The starting design was a helical minibinder of 68 residues, modelled against a PilZ domain-containing protein. All structures and outcomes described here were computed, and none was measured in an experiment.

Target sequence: MLEQEFFTVYHKLIANIELMSCKFLLPSITQFESEIPTPFSVINQFSQLDKFNHQARLELQNKNLNHTLELLENQNSKLNLLLTFILSQQDQEQYRHSTLSFGASQFSYVSEDKLKVNTIVRVKLFLEHPPSAIYSYGEIINCKKMEQNWIVTVKYRLLQDCDQDLLIKAALYQQKKLLRQRSSNQEQ

Starting binder: SEERVDLRILKHMAEAVEEYMEESPDDDDARKLYRKIKELIKKIESGDGSKAREELKEAYKMLMKLLR

Co-folded model of the target and the binder:
């Protein structure tokens, strides 16, 4: 499925990937929402508030209140540091992996072991800009050998709409960042 | 469904083009892309999305060229 390449970016994110047993049944949507750890729920609320910041920033700039804007941005940076710390407590070393790529519908990572397709996984993805995290259940849809390792592709099966928005924004941010870095290097 | 995901992607792409146009208001390619995205969203929402995924991929390529 070349579809796993659509709207994806090659970028390393910290991921926790817990393999569930072959007898594991996906929870209902209601059960899934109730089991989301509190830090992930809090970060989703922060993301909802952030969507209104663009207009407010323009208004402050138009009124030449640049020091006020700077102060608010500094306070936001302090909050993001605290969120990063709180989210780091959710990062379980025994399940830790790094993504090879991620997007709105799936991500990939490198595994030392061959994994069975259709295996359900509990997933935490830790996003960077702004600091945030995604809690999801996914399904392994592909496991392809590469040298001594395996490239595993996971499709999200249970994912909140707000988390999908975060993934889309994060993918666009990384694409924009890569393009600007390439343009800057070529000019120099 | 994949249509729901495609609509979410298109809406975020439209927002990205809007932010670009605020910084570059005279860029005609950005305005054309924005119009194309809005028309595609309307096509999917009206149920006339038979080639929506292909048009989405095309619009995404245009966005990546714009942000270069």
């Amino acid at each position: 499925m070349l579809e796993q390449e659509f709207f994806t970016v090659y970028h390393k994110l910290i991921a926790n990937i817990e393999l569930m047993s072959c007898k594991f049944l996906l929870p209902s949507i209601t059960q899934f929402e109730s089991e989301i750890p509190t830090p992930f729920s809090v970060i989703n609320q922060f993301s909802q508030l952030d969507k209104f910041n663009h207009q407010a920033r323009l208004e402050l700039q138009n009124k030449n209140l640049n020091h006020t804007l700077e102060l608010l941005e500094n306070q936001n940076s302090k909050l993001n540091l605290l969120l990063t710390f709180i989210l780091s407590q959710q990062d379980q070393e025994q399940y830790r992996h790094s993504t090879l790529s991620f997007g709105a519908s799936q991500f990939s990572y490198v595994s030392e072991d061959k994994l069975k397709v259709n295996t359900i996984v509990r997933v935490k993805l830790f996003l960077e800009h702004p600091p945030s995290a995604i809690y999801s259940y996914g399904e392994i849809i592909n496991c392809k050998k590469m040298e001594q390792n395996w490239i595993v592709t996971v499709k999200y099966r249970l994912l909140q709409d707000c988390d999908q928005d975060l993934l889309i924004k994060a993918a666009l941010y990384q694409q924009k960042k890569l393009l600007r870095q390439r343009s800057s290097n070529q000019e120099q | 469904s994949e249509e729901r995901v495609d609509l979410r992607i298109l809406k975020h792409m439209a927002e990205a083009v809007e932010e670009y146009m605020e910084e570059s208001p005279d860029d005609d390619d950005a305005r054309k892309l924005y119009r194309k995205i809005k028309e595609l969203i309307k096509k999917i929402e009206s149920g006339d999305g038979s080639k929506a995924r292909e048009e989405l991929k095309e619009a995404y390529k245009m966005l990546m060229k714009l942000l270069r």

The binder met the target with its first and third helices. On helix 1, Arg4 formed a salt bridge with target Asp161, and Arg8 with Asp161 and Asp165. Binder Val5 lay against target Gln164, while Ile9 nestled among Phe7, Ala104 and Ile168. Binder His12 hydrogen-bonded to Asp165 and rested on Ile168 and Lys169, and further along, Glu19 and Glu22 met target His54. On helix 3, Leu56, Lys57 and Tyr60 gathered around target Phe6, with Tyr60 also reaching Phe7. Binder Met64 leaned on target Gln175 and Leu179, and Leu67 on Lys176. Each round was compared with the parent, the best design up to that point.

Round 1 tried R4A/E19F/L63F/L67I, and its predicted affinity came out far behind the parent's. The variant could not be placed reliably on the target. Alanine could not have kept binder Arg4's salt bridge to target Asp161, and the other changes reshaped side chains beside His54, Leu172 and Lys176, but the loss could not be traced to any one of them.

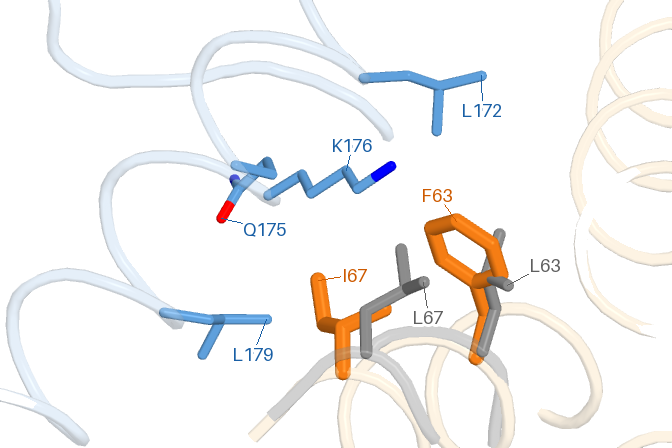
L67I and L63F, laid onto the parent's pose near target Leu172, Gln175, Lys176 and Leu179, with old side chains in gray, new ones in orange and target residues in blue. In every panel, a dashed line is a polar contact in that particular model; the text follows the consensus of the predictions, so the two can differ.

In round 2, R8Q/E22D/R53M/L56T was predicted to weaken affinity greatly. Again no dependable binding position emerged. Neutral glutamine could not reproduce binder Arg8's pairing with the target aspartates, and threonine offered Phe6 less greasy surface than Leu56 had. Both were plausible costs, though neither was tested alone.

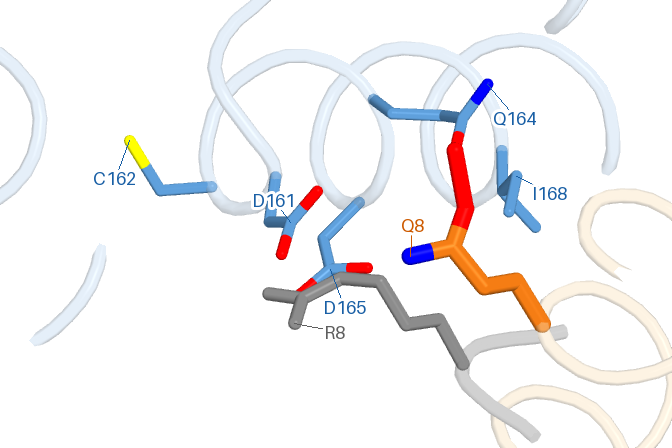
R8Q beside target Asp161, Gln164, Asp165 and Ile168.

R53V, in round 3, was a strongly affinity-reducing change in the model. Binder Arg53 had only grazed target Phe6, yet without it the complex had no well-defined arrangement. So faint a contact did not explain the result.

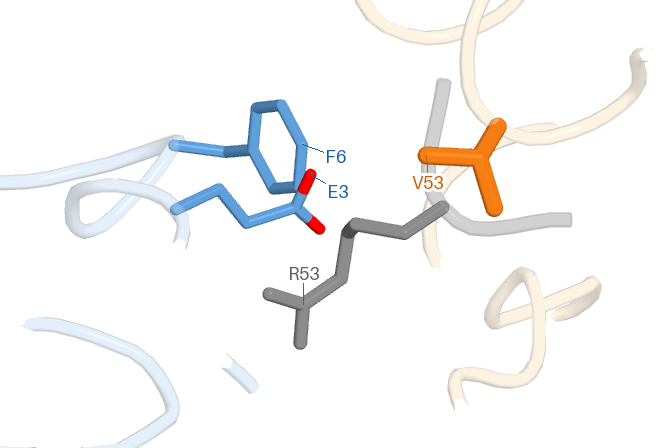
R53V near target Glu3 and Phe6.

Round 4's E19Y was predicted to be indistinguishable from the parent and was not kept. Binder Tyr19 lay against target His54, as the glutamate had. Trading an acid for an aromatic ring there apparently made little difference.

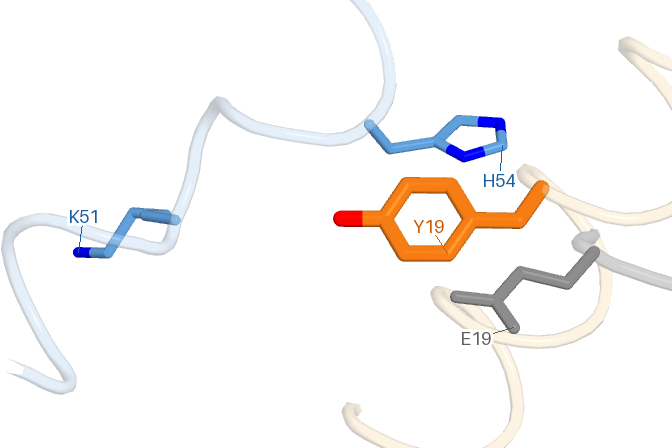
E19Y beside target Lys51 and His54.

With R53I in round 5, computed affinity fell far behind the parent's. As with valine, the binder found no convincing placement, despite the slightness of Arg53's contact with target Phe6. Valine and isoleucine are both uncharged and branch close to the backbone, so lost charge or a less stable helix 3 might have been responsible.

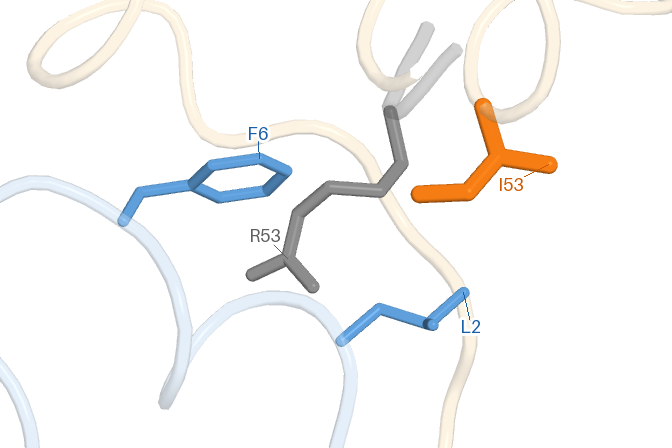
R53I near target Leu2 and Phe6.

Round 6 combined R4Q/R8Q/Y60W/R68H, which weakened predicted affinity sharply. Binder Gln4 lost hold of the target, and Gln8 touched only Ile168, so the salt bridges to Asp161 and Asp165 were gone. Binder Trp60 stayed on target Phe6 but exchanged Phe7 for Leu172 and Gln175, while Leu56 picked up Phe7. His68 lost the arginine's marginal contact with target Leu179 and Ser183. Leaving the acidic patch unpaired seemed the likeliest cost, although the changes were not separated.

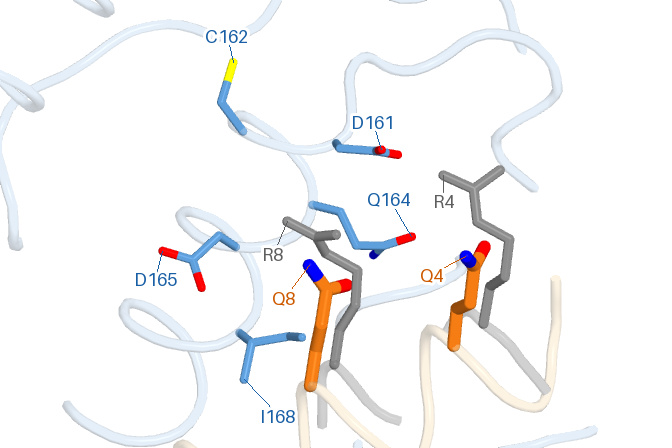
R8Q and R4Q near target Asp161, Gln164, Asp165 and Ile168.

In round 7, V5T/E19Y/K57E/M64F was modelled as affinity-enhancing and became the parent. Binder Thr5, similar in shape to valine but carrying a hydroxyl, stayed against target Gln164 and added a hydrogen bond to it. Phe64 took over the methionine's place on target Gln175 and Leu179 with a broader, stiffer side chain. Tyr19 still met His54, and Glu57 still met Phe6, which suggested that the carbon stem at binder position 57 served that ring with either charge. Since E19Y alone had been neutral, the gain probably involved the other changes, in unknown shares.

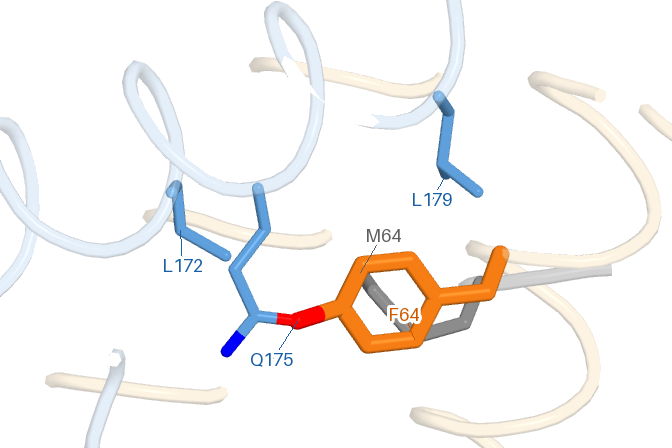
M64F beside target Leu172, Gln175 and Leu179.

Round 8's R8K/E22N/L63I/R68Q was expected to bind more loosely than the new parent. Binder Lys8 preserved the salt bridges to target Asp161 and Asp165 and hydrogen-bonded to Gln164 and the Asp161 backbone. Asn22, however, lost the hydrogen bond to His54, and Ile63 no longer brushed Leu172. Gln68 removed a positive charge near target Arg182 but made no lasting contact. The binder shifted, bringing its Met13 onto target Phe7 and its Arg53 onto Phe6. Keeping the charge at position 8 was not enough to carry this combination.

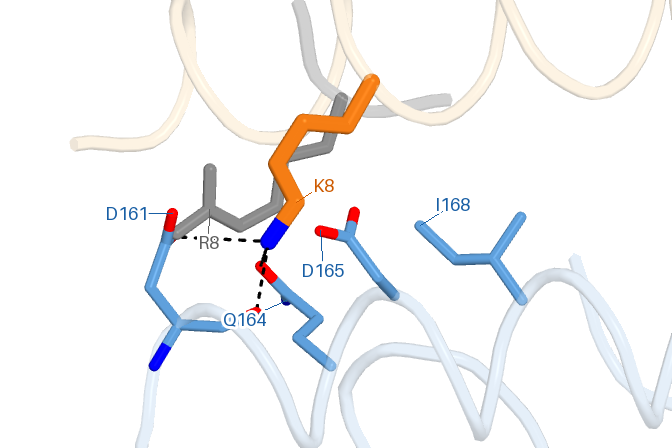
R8K among target Asp161, Gln164, Asp165 and Ile168.

The predicted affinity of A16E, in round 9, came out ahead, and this variant became the parent. Binder Ala16 had made no lasting contact, whereas the longer, negatively charged glutamate reached target Lys176 and formed a salt bridge. Because the change came alone, the gain belonged to it, most likely through this new charge pair.

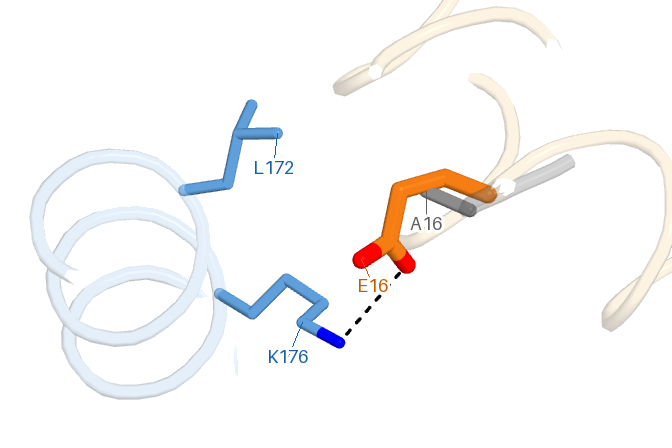
A16E beside target Leu172 and Lys176.

Round 10 introduced L67P, which lowered computed affinity. Binder Leu67 had rested against target Lys176, whose long carbon stem suits a hydrophobic neighbour. Proline lost that contact and may also have disturbed the end of helix 3. A new contact between binder Tyr60 and target Gln175 did not compensate.

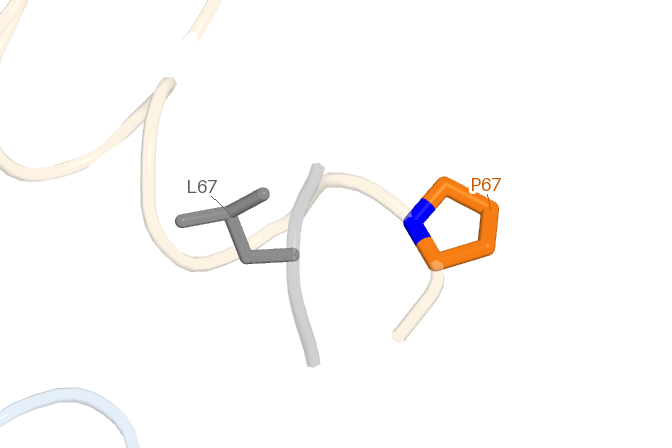
L67P, with the parent laid onto the new pose and no target residue near enough to draw.

Y60R, in round 11, was an affinity-reducing change by prediction. Binder Tyr60 had spanned target Phe6 and Phe7, but arginine kept only Phe7, and binder Ile9 also slipped off target Ala104. A flexible, charged side chain seemed a poorer partner for the paired phenylalanines than an aromatic ring.

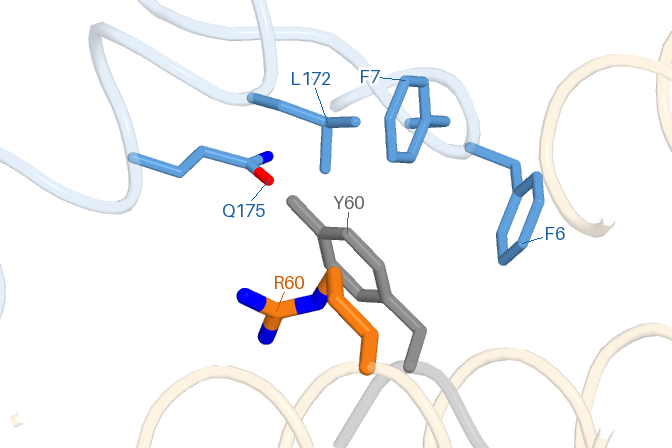
Y60R near target Phe6, Phe7, Leu172 and Gln175.

Round 12's T5V/E22K/E57F/Y60T was predicted to be far looser than the parent. Binder Val5 gave up the hydrogen bond to target Gln164, and Lys22 the one to His54. Phe57 still touched target Phe6, and the small Thr60 reached both Phe6 and Phe7, but the binder had moved. Its Tyr19 left His54, and its Phe64 gained Phe7 while losing a contact with Lys176 that it had by then acquired. The lost hydrogen bonds and the missing ring at position 60 could all have contributed.

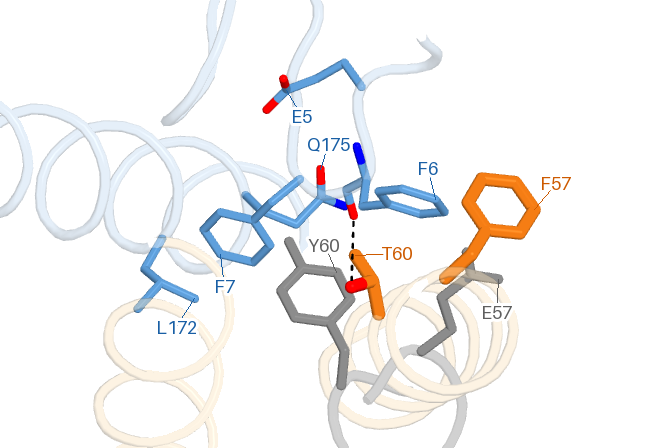
Y60T and E57F near target Phe6, Phe7, Leu172 and Gln175.

For Y19R/L63V/F64R/L67A in round 13, modelled affinity came out far behind. The parent's Phe64 lay across target Leu172, Gln175, Lys176 and Leu179. Arg64 kept only Gln175 and Leu179, and brought positive charge into the neighbourhood of Lys176 and Arg180. Binder Val63 lost its light touch on Leu172, while Ala67 still met Lys176 and Arg19 still met His54. New contacts from binder Glu22 to target Leu58, Glu23 to Arg57 and Tyr60 to Leu172 did not rescue the variant. Thinner hydrophobic cover from helix 3 was a reasonable, though unisolated, explanation.

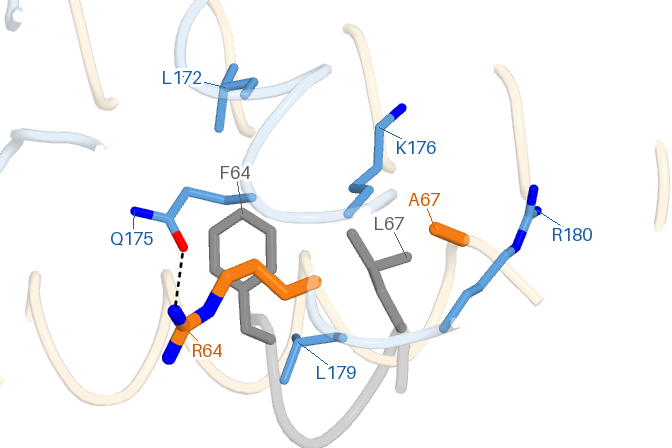
F64R and L67A near target Leu172, Gln175, Lys176, Leu179 and Arg180.

In round 14, K38M left predicted affinity essentially as it was, and the parent was retained. Binder position 38 sat on helix 2, and neither lysine nor methionine engaged the target from there.

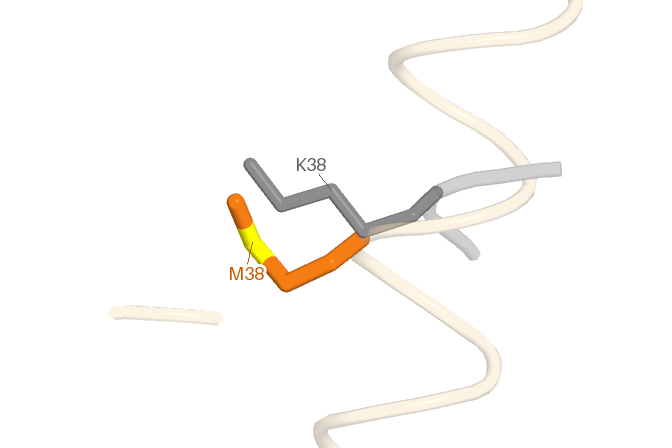
K38M, with no target residue near enough to draw.

Round 15's S24N/K36M/K51G/R53V was computed to reduce affinity heavily. Binder positions 24, 36 and 51 stayed clear of the target before and after. Arg53 lay firmly against target Phe6 in this parent, and valine lost that contact. The result agreed with the earlier cost of R53V alone, though the other changes might also have affected the binder's fold.

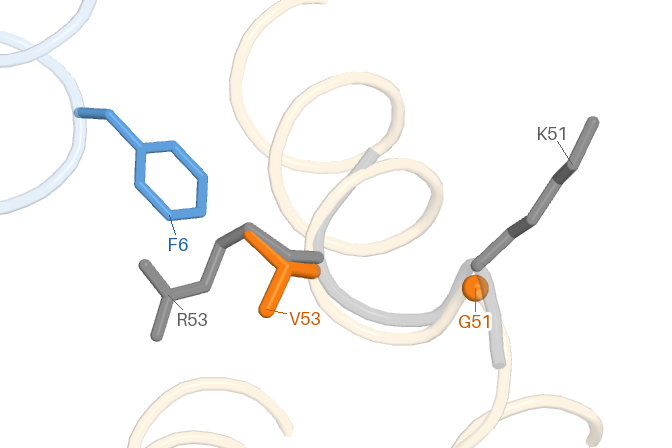
R53V and K51G, with target Phe6.

E22D, in round 16, was predicted to bind about as tightly as the parent and was not adopted. Binder Asp22 kept the hydrogen bond to target His54 and settled against both His54 and Leu58. Either acid appeared to serve, whereas asparagine and lysine had each lost the bond in their combinations.

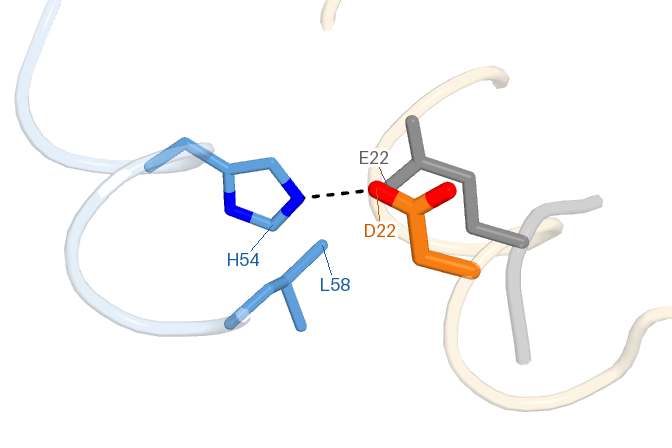
E22D beside target His54 and Leu58.

The best design overall was the round 9 variant, carrying V5T/A16E/E19Y/K57E/M64F. It was predicted to bind far better than the start, with a confidently modelled interface.

Final binder: SEERTDLRILKHMAEEVEYYMEESPDDDDARKLYRKIKELIKKIESGDGSKAREELEEAYKMLFKLLR

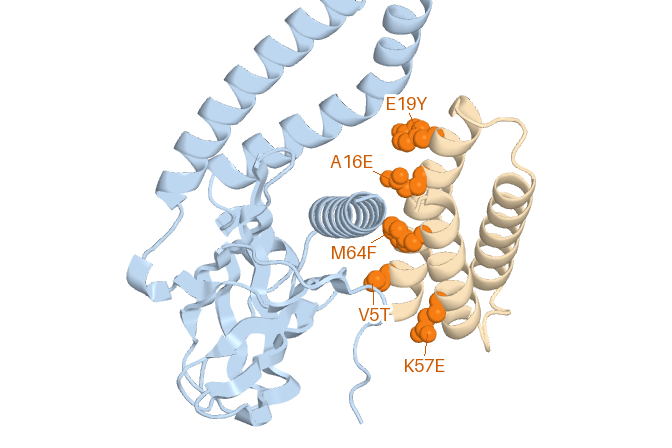
The whole final complex, with the target in pale blue, the binder in pale orange and side chains that differ from the start as orange spheres.

The predictions favored a helix 1 that matched the target's charges. That meant arginines at binder positions 4 and 8 facing Asp161 and Asp165, and glutamate at 16 facing Lys176, the only gain isolated to a single change. Threonine at 5 supplied a hydrogen bond to target Gln164, and either acid at 22 supplied one to His54, while position 19 accepted glutamate or tyrosine. Binder Ile9, against target Phe7, Ala104 and Ile168, and His12, bonded to Asp165, were never varied, so their importance was inferred from contacts alone.

On helix 3, the predictions favored broad hydrophobic cover: Leu56 and an aromatic Tyr60 at the target's Phe6 and Phe7 loop, Phe64 across Leu172, Gln175, Lys176 and Leu179, and Leu67 against Lys176. They also favored keeping binder Arg53, which mattered more than its contacts suggested. The clearest things to avoid were valine or isoleucine at 53, arginine at 60 and proline at 67. On the weaker evidence of combined changes, the predictions also argued against neutralizing positions 4, 8 or 22, shrinking the ring at 60, or putting a positive charge at 64.